A phenylalanine, perched beside a proline on a short stretch of helix, was the landmark of this site on the target, nitrogen regulatory protein P-II. Facing it was an 82-residue minibinder, built of helices and ending in a loop-like tail. Every structure and outcome here was computed, so we are discussing predictions of binding rather than measurements.

The target sequence: MKKVEAIIKPFKLDEVKEALQEIGVQGLSVLEVKGFGRQKGHTELYRGAEYVVDFLPKVKIEVVLSDDQVDAAIAAIIDAAKTDKIGDGKIFVSDVSQAIRIRTGESGEDAL

The starting binder, our first working design: GFFEDIKLVFASGSERVRKIVYELLEKIRNSDDDDEIRYYLLLILNIIQQEGFSLKQVAAVNKLIDEYADENGIEEDDLFDF

Backbone model:
């Protein structure tokens, strides 16, 4: 089992969600996050507007998948989220040693 | 277009927020400096994020800014190259 985390532009969320649904991914989590860029956010000169321009809005999608779904999920996310511009985001894949459905106690891929 | 669509998203905001955003939109309209325009666009994007607007509204402004920057050749973003 793998956890796939994708940090993407907020306006790409619906497309990515739909693309994952098309490949049979049914459950996912969405987090609203703030991103800090490489050479950005030095706009203190406009502090009179009471805003700090150090971060940009992003969305993080999290899903845990069987190993055989990971490559298809990565391809779906890239195709749906891509604008070919800086800030399209990144995907992280990590191992998940255990997954447990709280309601039933089902474990492993049966918990997915 | 862009200017009217941004105003529509911010129409549900406070008078203070609307006044700031409408002023920034005029600065964008009147500027011929891409660095200034990028700064004002980024400021609008941070305002929508920080003033309690919904994720749908944030996504709408994010899309409008992305499209405007692309159409006008403005380098908008520096984010997330870890």
């Amino acid at each position: 089992m793998k956890k796939v985390e994708a940090i993407i532009k907020p306006f790409k969320l619906d497309e990515v969600k739909e693309a994952l649904q098309e490949i049979g991914v049914q459950g996912l989590s969405v987090l609203e996050v703030k991103g800090f860029g490489r050479q950005k956010g030095h706009t203190e000169l406009y502090r009179g507007a009471e805003y700090v321009v150090d971060f940009l809005p992003k969305v993080k999608i999290e899903v845990v998948l069987s190993d055989d779904q990971v490559d298809a999920a990565i391809a779906a996310i890239i195709d749906a989220a891509k604008t070919d511009k800086i800030g399209d985001g990144k995907i992280f894949v990590s191992d998940v040693s255990q997954a447990i459905r709280i309601r039933t106690g089902e474990s492993g891929e049966d918990a997915l | 277009g862009f200017f009217e669509d941004i105003k529509l998203v911010f129409a549900s905001g406070s008078e203070r927020v609307r006044k700031i955003v409408y002023e920034l939109l005029e600065k964008i309209r009147n500027s011929d400096d891409d660095d200034e325009i990028r700064y004002y666009l980024l400021l609008i994007l941070n305002i929508i994020q920080q003033e309690g607007f919904s994720l749908k509204q944030v996504a709408a402004v994010n899309k409008l800014i992305d499209e405007y920057a692309d159409e006008n050749g403005i380098e908008e973003d520096d984010l997330f190259d870890f």

## Design 1: Asn62

Aspartate in place of Asn62, on the binder's fourth helix, appeared to boost predicted binding. Both side chains rested against the target's Pro10 and Phe11, our landmark, and hydrogen-bonded to the Phe11 backbone. The new negative charge may have suited that backbone and the target's nearby Lys9, although contacts also shifted elsewhere. This became the working design.

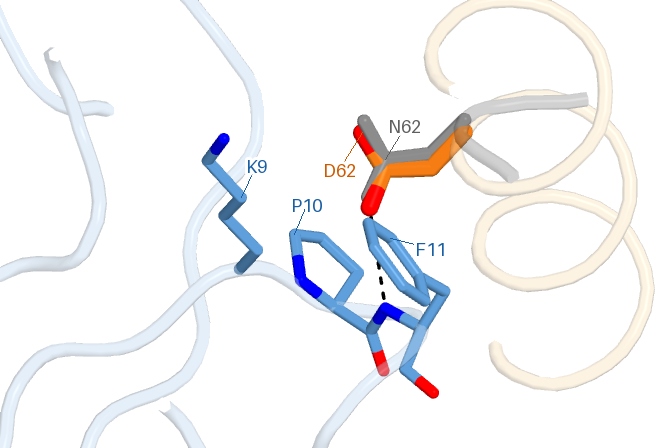
Aspartate (orange) in place of Asn62 (gray), with the target's Lys9, Pro10 and Phe11 (blue). Each close-up shows one of several predicted models, with close polar atoms joined by dashes; the discussion ignores those that don't recur across predictions.

## Design 2: Leu42

For alanine in place of Leu42, on the third helix, predicted affinity was essentially unaltered. Leucine had touched the target's Val53 and Leu56, whereas alanine reached only Val53, suggesting that the Leu56 contact was dispensable. The working design kept leucine.

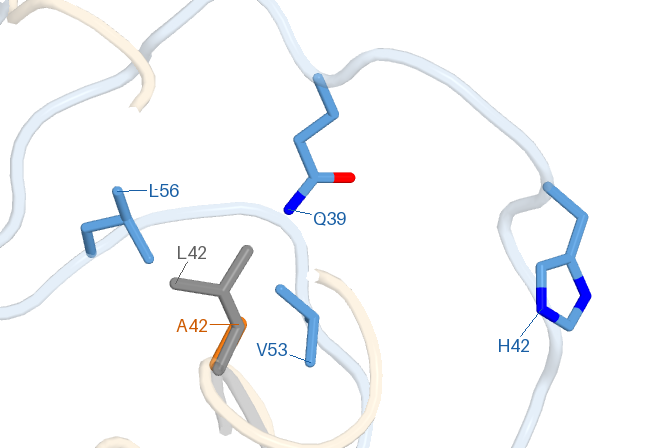
Alanine in place of Leu42, near the target's Val53 and Leu56.

## Design 3: Leu42 again

With valine in place of Leu42, the binder was predicted to bind about as tightly. This time the target's Leu56 stayed in contact and Val53 dropped away. Apparently neither contact was essential by itself, and the working design stood.

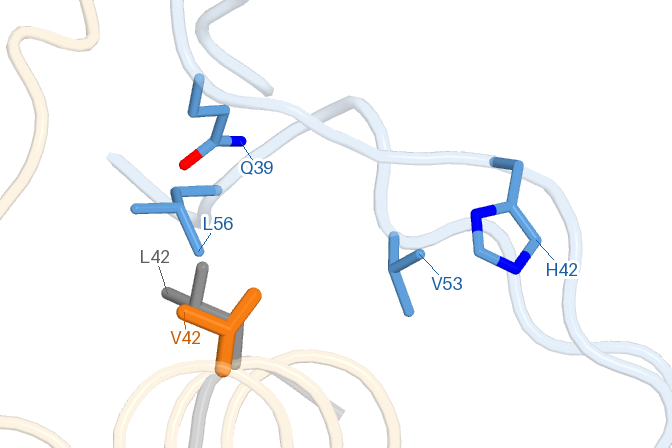
Valine in place of Leu42, near the target's Val53 and Leu56.

## Design 4: Asp66

When the binder carried tyrosine in place of Asp66, on the fourth helix, its computed affinity held roughly steady. A salt bridge to the target's Lys85 gave way to packing against Thr83 and Lys85, while contact with Phe11 remained. It looked like an even trade, and was not adopted.

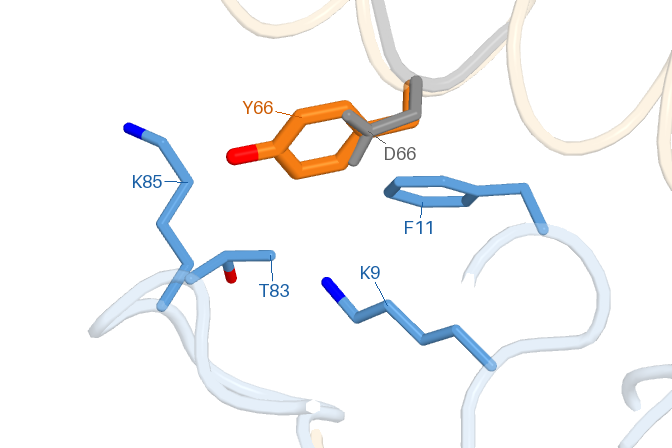
Tyrosine in place of Asp66, with the target's Phe11, Thr83 and Lys85.

## Design 5: Asp77, Asp78 and Phe82

Carrying asparagine in place of Asp77, serine in place of Asp78 and valine in place of Phe82, the binder was expected to attach less firmly. These tail aspartates had only grazed the target, while Phe82 had lain against its Ile7 and Phe92. The variant could not be placed reliably, so contacts offered no explanation. It was dropped.

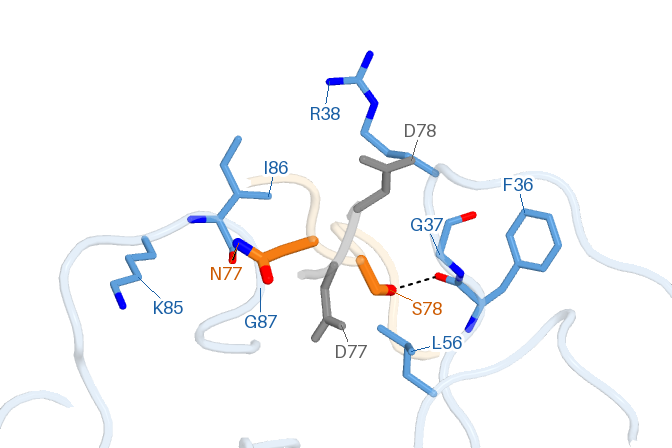
Asparagine in place of Asp77 and serine in place of Asp78, with the target's Lys85, Ile86 and Gly87.

## Design 6: Asp77

Tyrosine in place of Asp77 made modelled binding weaker. Neither side chain did more than brush the target, but the binder's neighbouring Glu76 lost its salt bridge to the target's Lys9, and the binder's Phe80 left the target's Phe36. The substitution may have unsettled the tail, and aspartate stayed.

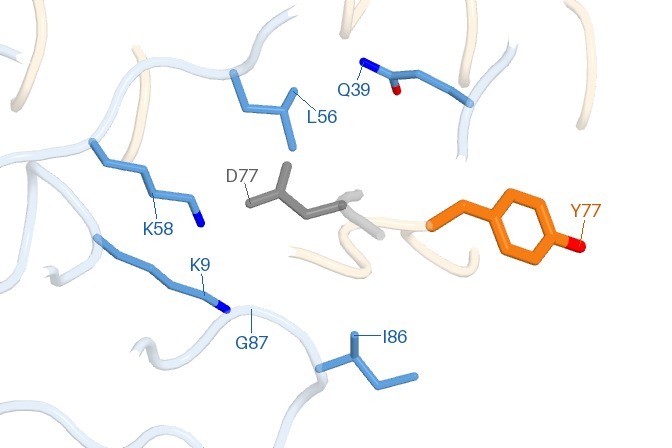
Tyrosine in place of Asp77, with the target's Lys9, Gln39 and Ile86.

## Design 7: Asp62

Methionine in place of Asp62 appeared to compromise predicted binding. It kept contact with the target's Pro10 and Phe11 and even reached Pro57, but the hydrogen bond to the Phe11 backbone vanished. Extra nonpolar contact seemed a poor replacement for that bond, so we stayed with aspartate.

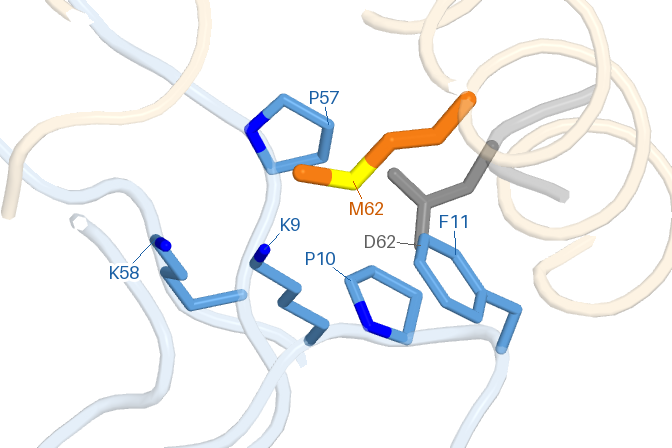
Methionine in place of Asp62, beside the target's Pro10, Phe11 and Pro57.

## Design 8: Tyr39, Val58 and Phe82

For phenylalanine in place of Tyr39, isoleucine in place of Val58 and valine in place of Phe82, predicted affinity improved. On the third helix, the ring at 39 shed its hydroxyl and exchanged the target's His42 for Glu44 and Tyr46, keeping Val53. On the fourth, Ile58 met the target's Pro10 and Pro57 as valine had, while in the tail Val82 made only glancing contact. Better hydrophobic packing by the helices was a plausible cause, though no substitution could be singled out. All three entered the working design.

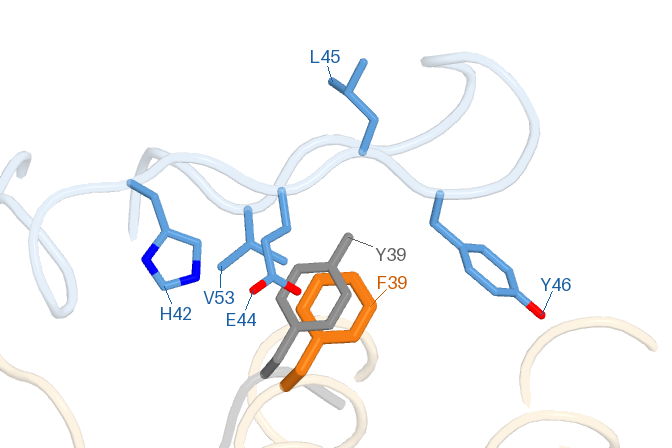
Phenylalanine in place of Tyr39, among the target's His42, Glu44, Tyr46 and Val53.

## Design 9: Leu79

With tyrosine in place of Leu79, in the tail, the binder was predicted to bind less tightly. Leucine had leaned on the target's Leu56, but the ring went to Phe36. The binder's Gln49 also lost its hydrogen bond to the target's Val33 backbone, although another formed nearby. The bulkier residue perhaps shifted the fit, and it was not kept.

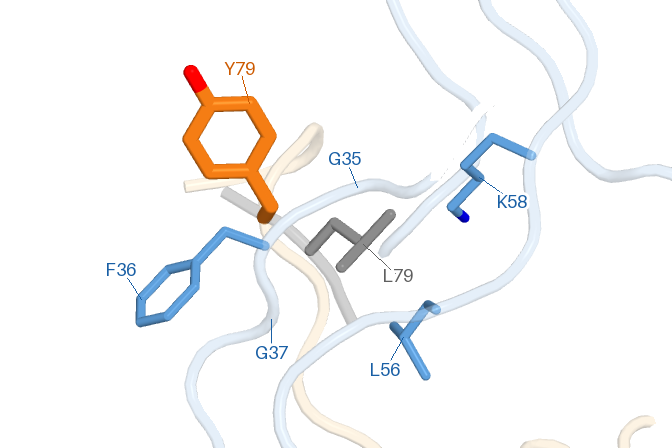
Tyrosine in place of Leu79, with the target's Phe36 and Leu56.

## Design 10: Phe39, Leu43 and Asn46

When the third helix carried arginine in place of Phe39, tyrosine in place of Leu43 and phenylalanine in place of Asn46, computed affinity fell. Arg39 gained a salt bridge to the target's Glu44, and Tyr43 a hydrogen bond to the target's Leu45 backbone. Phenylalanine, however, could not reproduce asparagine's hydrogen bonds to the target backbone at Val52 and Phe55. That loss may have outweighed the gains, but the effects could not be separated. None was retained.

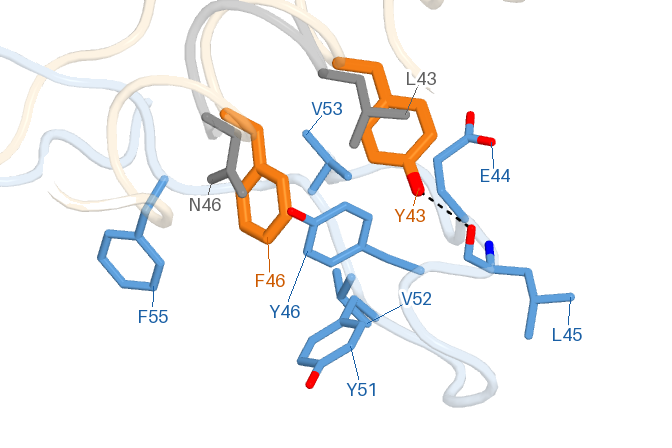
Tyrosine in place of Leu43 and phenylalanine in place of Asn46, with the target's Leu45, Tyr51, Val52 and Phe55.

## Design 11: Arg38, Asn46 and Ile47

Carrying isoleucine in place of Arg38, glutamine in place of Asn46 and leucine in place of Ile47, all on the third helix, the binder was expected to attach more firmly. The longer amide at 46 kept the bonds to the target backbone at Val52 and Phe55, extended them to Asp54, and touched Val53. Losing the arginine removed a positive charge near the target's Lys40, while neither Ile38 nor Leu47 made lasting contact. Better hydrogen bonding or reduced repulsion could each have helped. This became the working design.

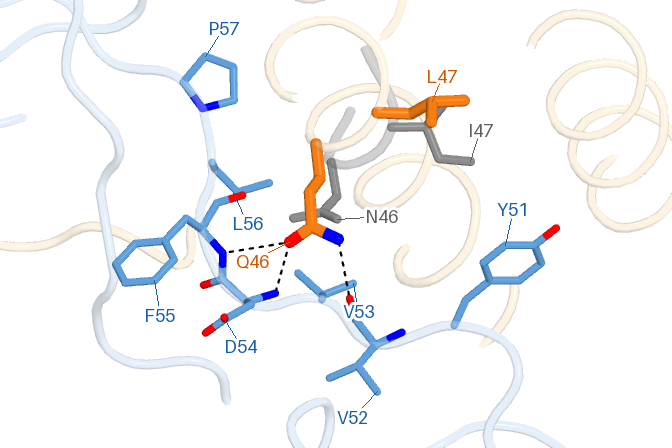
Glutamine in place of Asn46 and leucine in place of Ile47, along the target's Tyr51 to Pro57.

## Design 12: Leu55, Phe80 and Val82

Lysine in place of Leu55, methionine in place of Phe80 and threonine in place of Val82 made modelled binding far weaker. Leu55, on the fourth helix, had touched the target's Glu32. In the tail, Phe80 had nestled among the target's Ile7, Gly35, Phe36 and Lys58, with Val82 also against Ile7. Lost hydrophobic packing was a reasonable guess, but no trustworthy arrangement of the complex emerged to check it. All three were discarded.

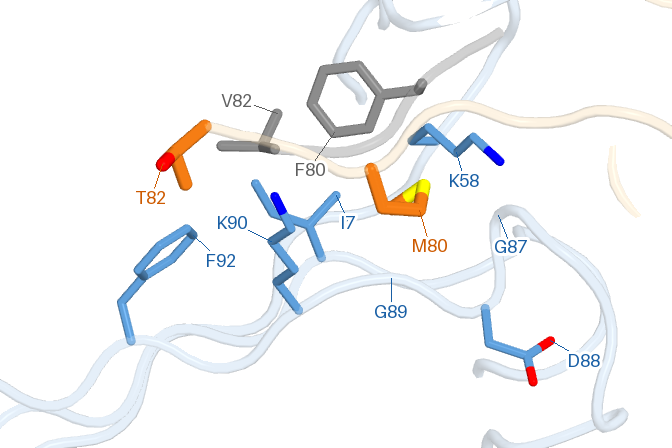
Methionine in place of Phe80 and threonine in place of Val82, laid onto the earlier design's pose near the target's Ile7, Lys58 and Phe92.

## Design 13: Asp35, Asp62 and Asp78

Glutamine in place of Asp35, methionine in place of Asp62 and tyrosine in place of Asp78 appeared to compromise predicted binding severely. Position 35, on the third helix, had no stable partner either way. Met62 again lacked the bond to the target's Phe11 backbone. Tyr78 gave up a salt bridge to the target's Lys58 and contact with its Ile86 and Gly87. Methionine alone had hurt an earlier design, and the tail's losses may have compounded that. The working design stood.

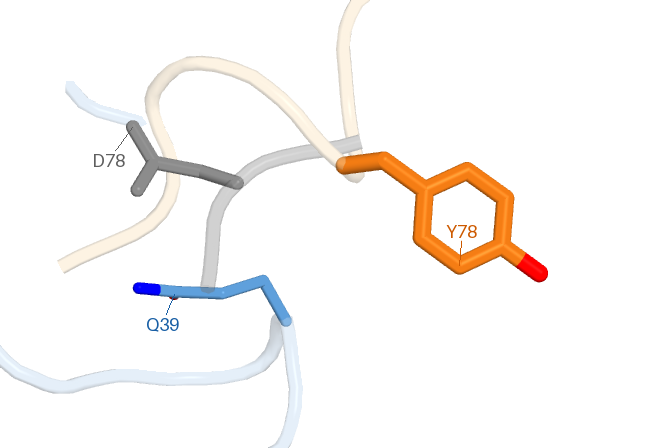
Tyrosine in place of Asp78, near the target's Gln39, with the old binder laid onto the new pose.

## Design 14: Phe80

For tyrosine in place of Phe80, predicted affinity was about the same. The ring stayed against the target's Lys58 but exchanged Ile7, Gly35 and Phe36 for Leu56. The tail seemingly had more than one way to seat an aromatic residue. Phenylalanine remained.

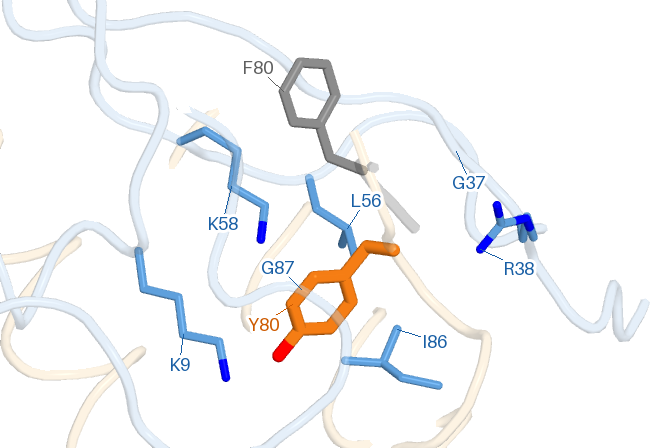
Tyrosine in place of Phe80, beside the target's Leu56 and Lys58.

## Design 15: Leu43

With arginine in place of Leu43, the binder was predicted to bind less tightly. Leucine had covered the target's Tyr51, Val52 and Val53, and arginine let go of Val52. A helical turn away, the binder's Gln46 lost its bonds to the target backbone, bonding to the Asp54 side chain instead. A long, charged residue probably suited this nonpolar patch poorly, and leucine stayed.

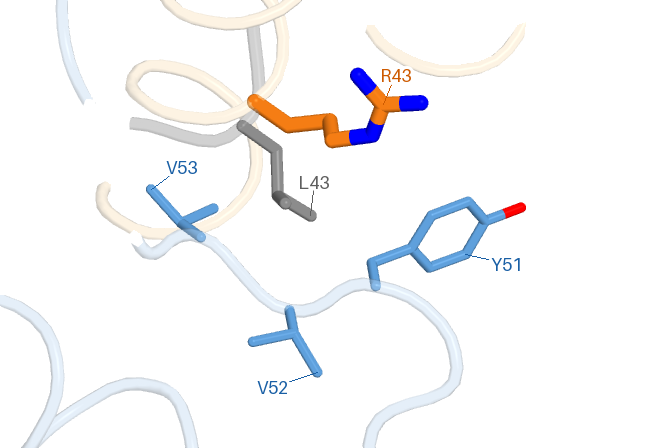
Arginine in place of Leu43, with the target's Tyr51, Val52 and Val53.

## Design 16: Phe39

When the binder carried aspartate in place of Phe39, its computed affinity fell. The ring had rested on the target's Val53, which aspartate scarcely reached. A negative charge may also have been unwelcome near the target's Glu44. We kept phenylalanine.

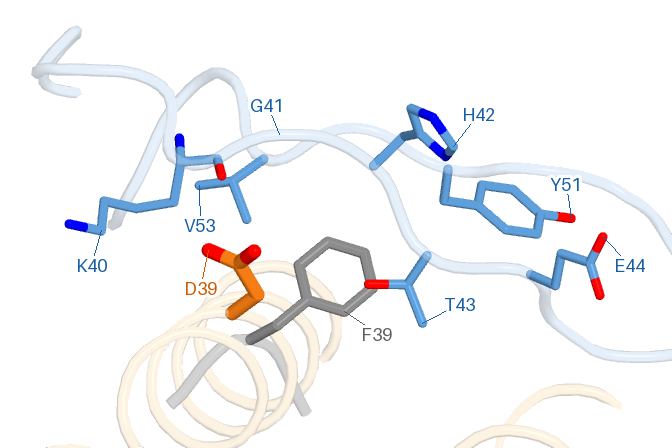
Aspartate in place of Phe39, with the target's His42, Glu44 and Val53.

## Design 17: Asp62 again

Carrying glutamate in place of Asp62, the binder was expected to attach much less firmly. Yet glutamate preserved the charge, the contacts with the target's Pro10 and Phe11, and the backbone hydrogen bond, and it also touched Lys9. Farther off, the binder's Asp78 lost its salt bridge to the target's Lys58. The extra methylene may have displaced the binder, but the contacts did not fully explain so large a drop. Aspartate stayed.

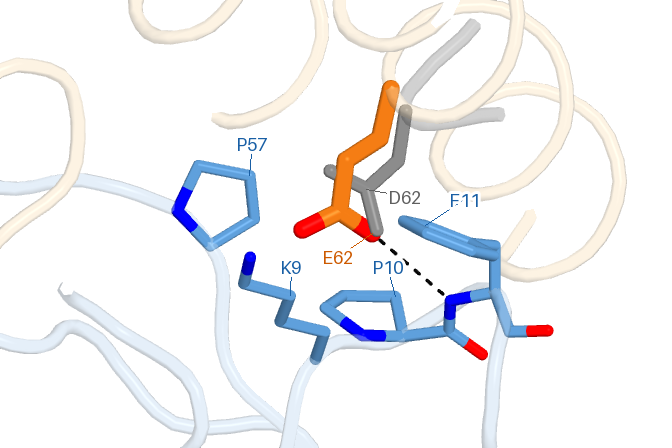
Glutamate in place of Asp62, beside the target's Lys9, Pro10 and Phe11.

## Design 18: Glu23

Phenylalanine in place of Glu23, on the second helix, made modelled binding stronger. In the working design, glutamate had held no consistent contact, whereas the ring settled against the target's Glu44 and Tyr46. The binder's Ile20 joined it on Tyr46. Adding aromatic surface, and removing an acid near another acid, plausibly accounted for the gain. The substitution was kept.

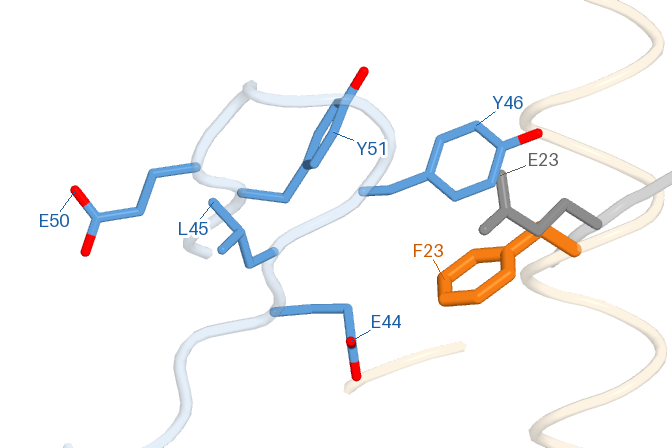
Phenylalanine in place of Glu23, with the target's Glu44 and Tyr46.

## What the target wanted

Design 18 was the best overall, with predicted binding far better than at the start. It carried Phe23, Ile38, Phe39, Gln46, Leu47, Ile58, Asp62 and Val82.

Its sequence: GFFEDIKLVFASGSERVRKIVYFLLEKIRNSDDDDEIIFYLLLILQLIQQEGFSLKQIAAVDKLIDEYADENGIEEDDLFDV

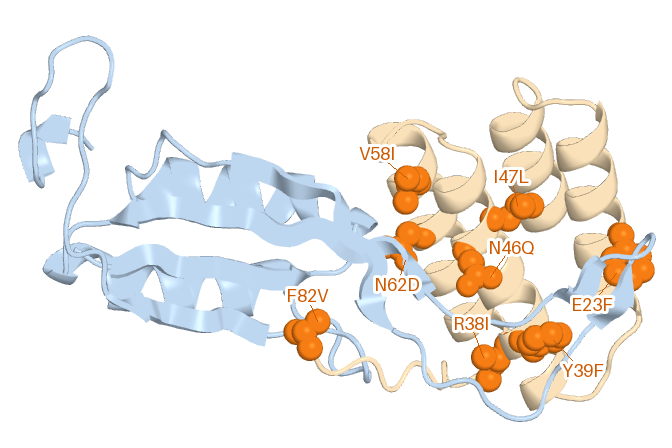
The final complex, with the target pale blue, the binder pale orange and the side chains changed from the start as orange spheres.

The predictions favored polar side chains that reached the target's backbone. At binder position 62, that meant a short hydrogen-bond acceptor facing the target's Phe11: aspartate did better than asparagine, methionine or glutamate. At 46, it meant an amide along the target's Val52 to Phe55, although glutamine was only tested alongside other substitutions.

Around these, the predictions favored hydrophobic cover: phenylalanines at binder positions 23 and 39 and leucine at 43, spread over the target's Glu44, Tyr46 and Tyr51 to Val53. The best design also set Ile58 against the target's Pro10 and Pro57. Position 42 tolerated smaller nonpolar residues, and 66 and 80 accepted tyrosine without a clear gain.

They argued against aspartate at 39, arginine at 43, a longer side chain at 62, and tyrosine at 77 or 79. The tail's acids looked worth preserving too, since every design that removed one was predicted to bind worse, even where the acid had hardly touched the target.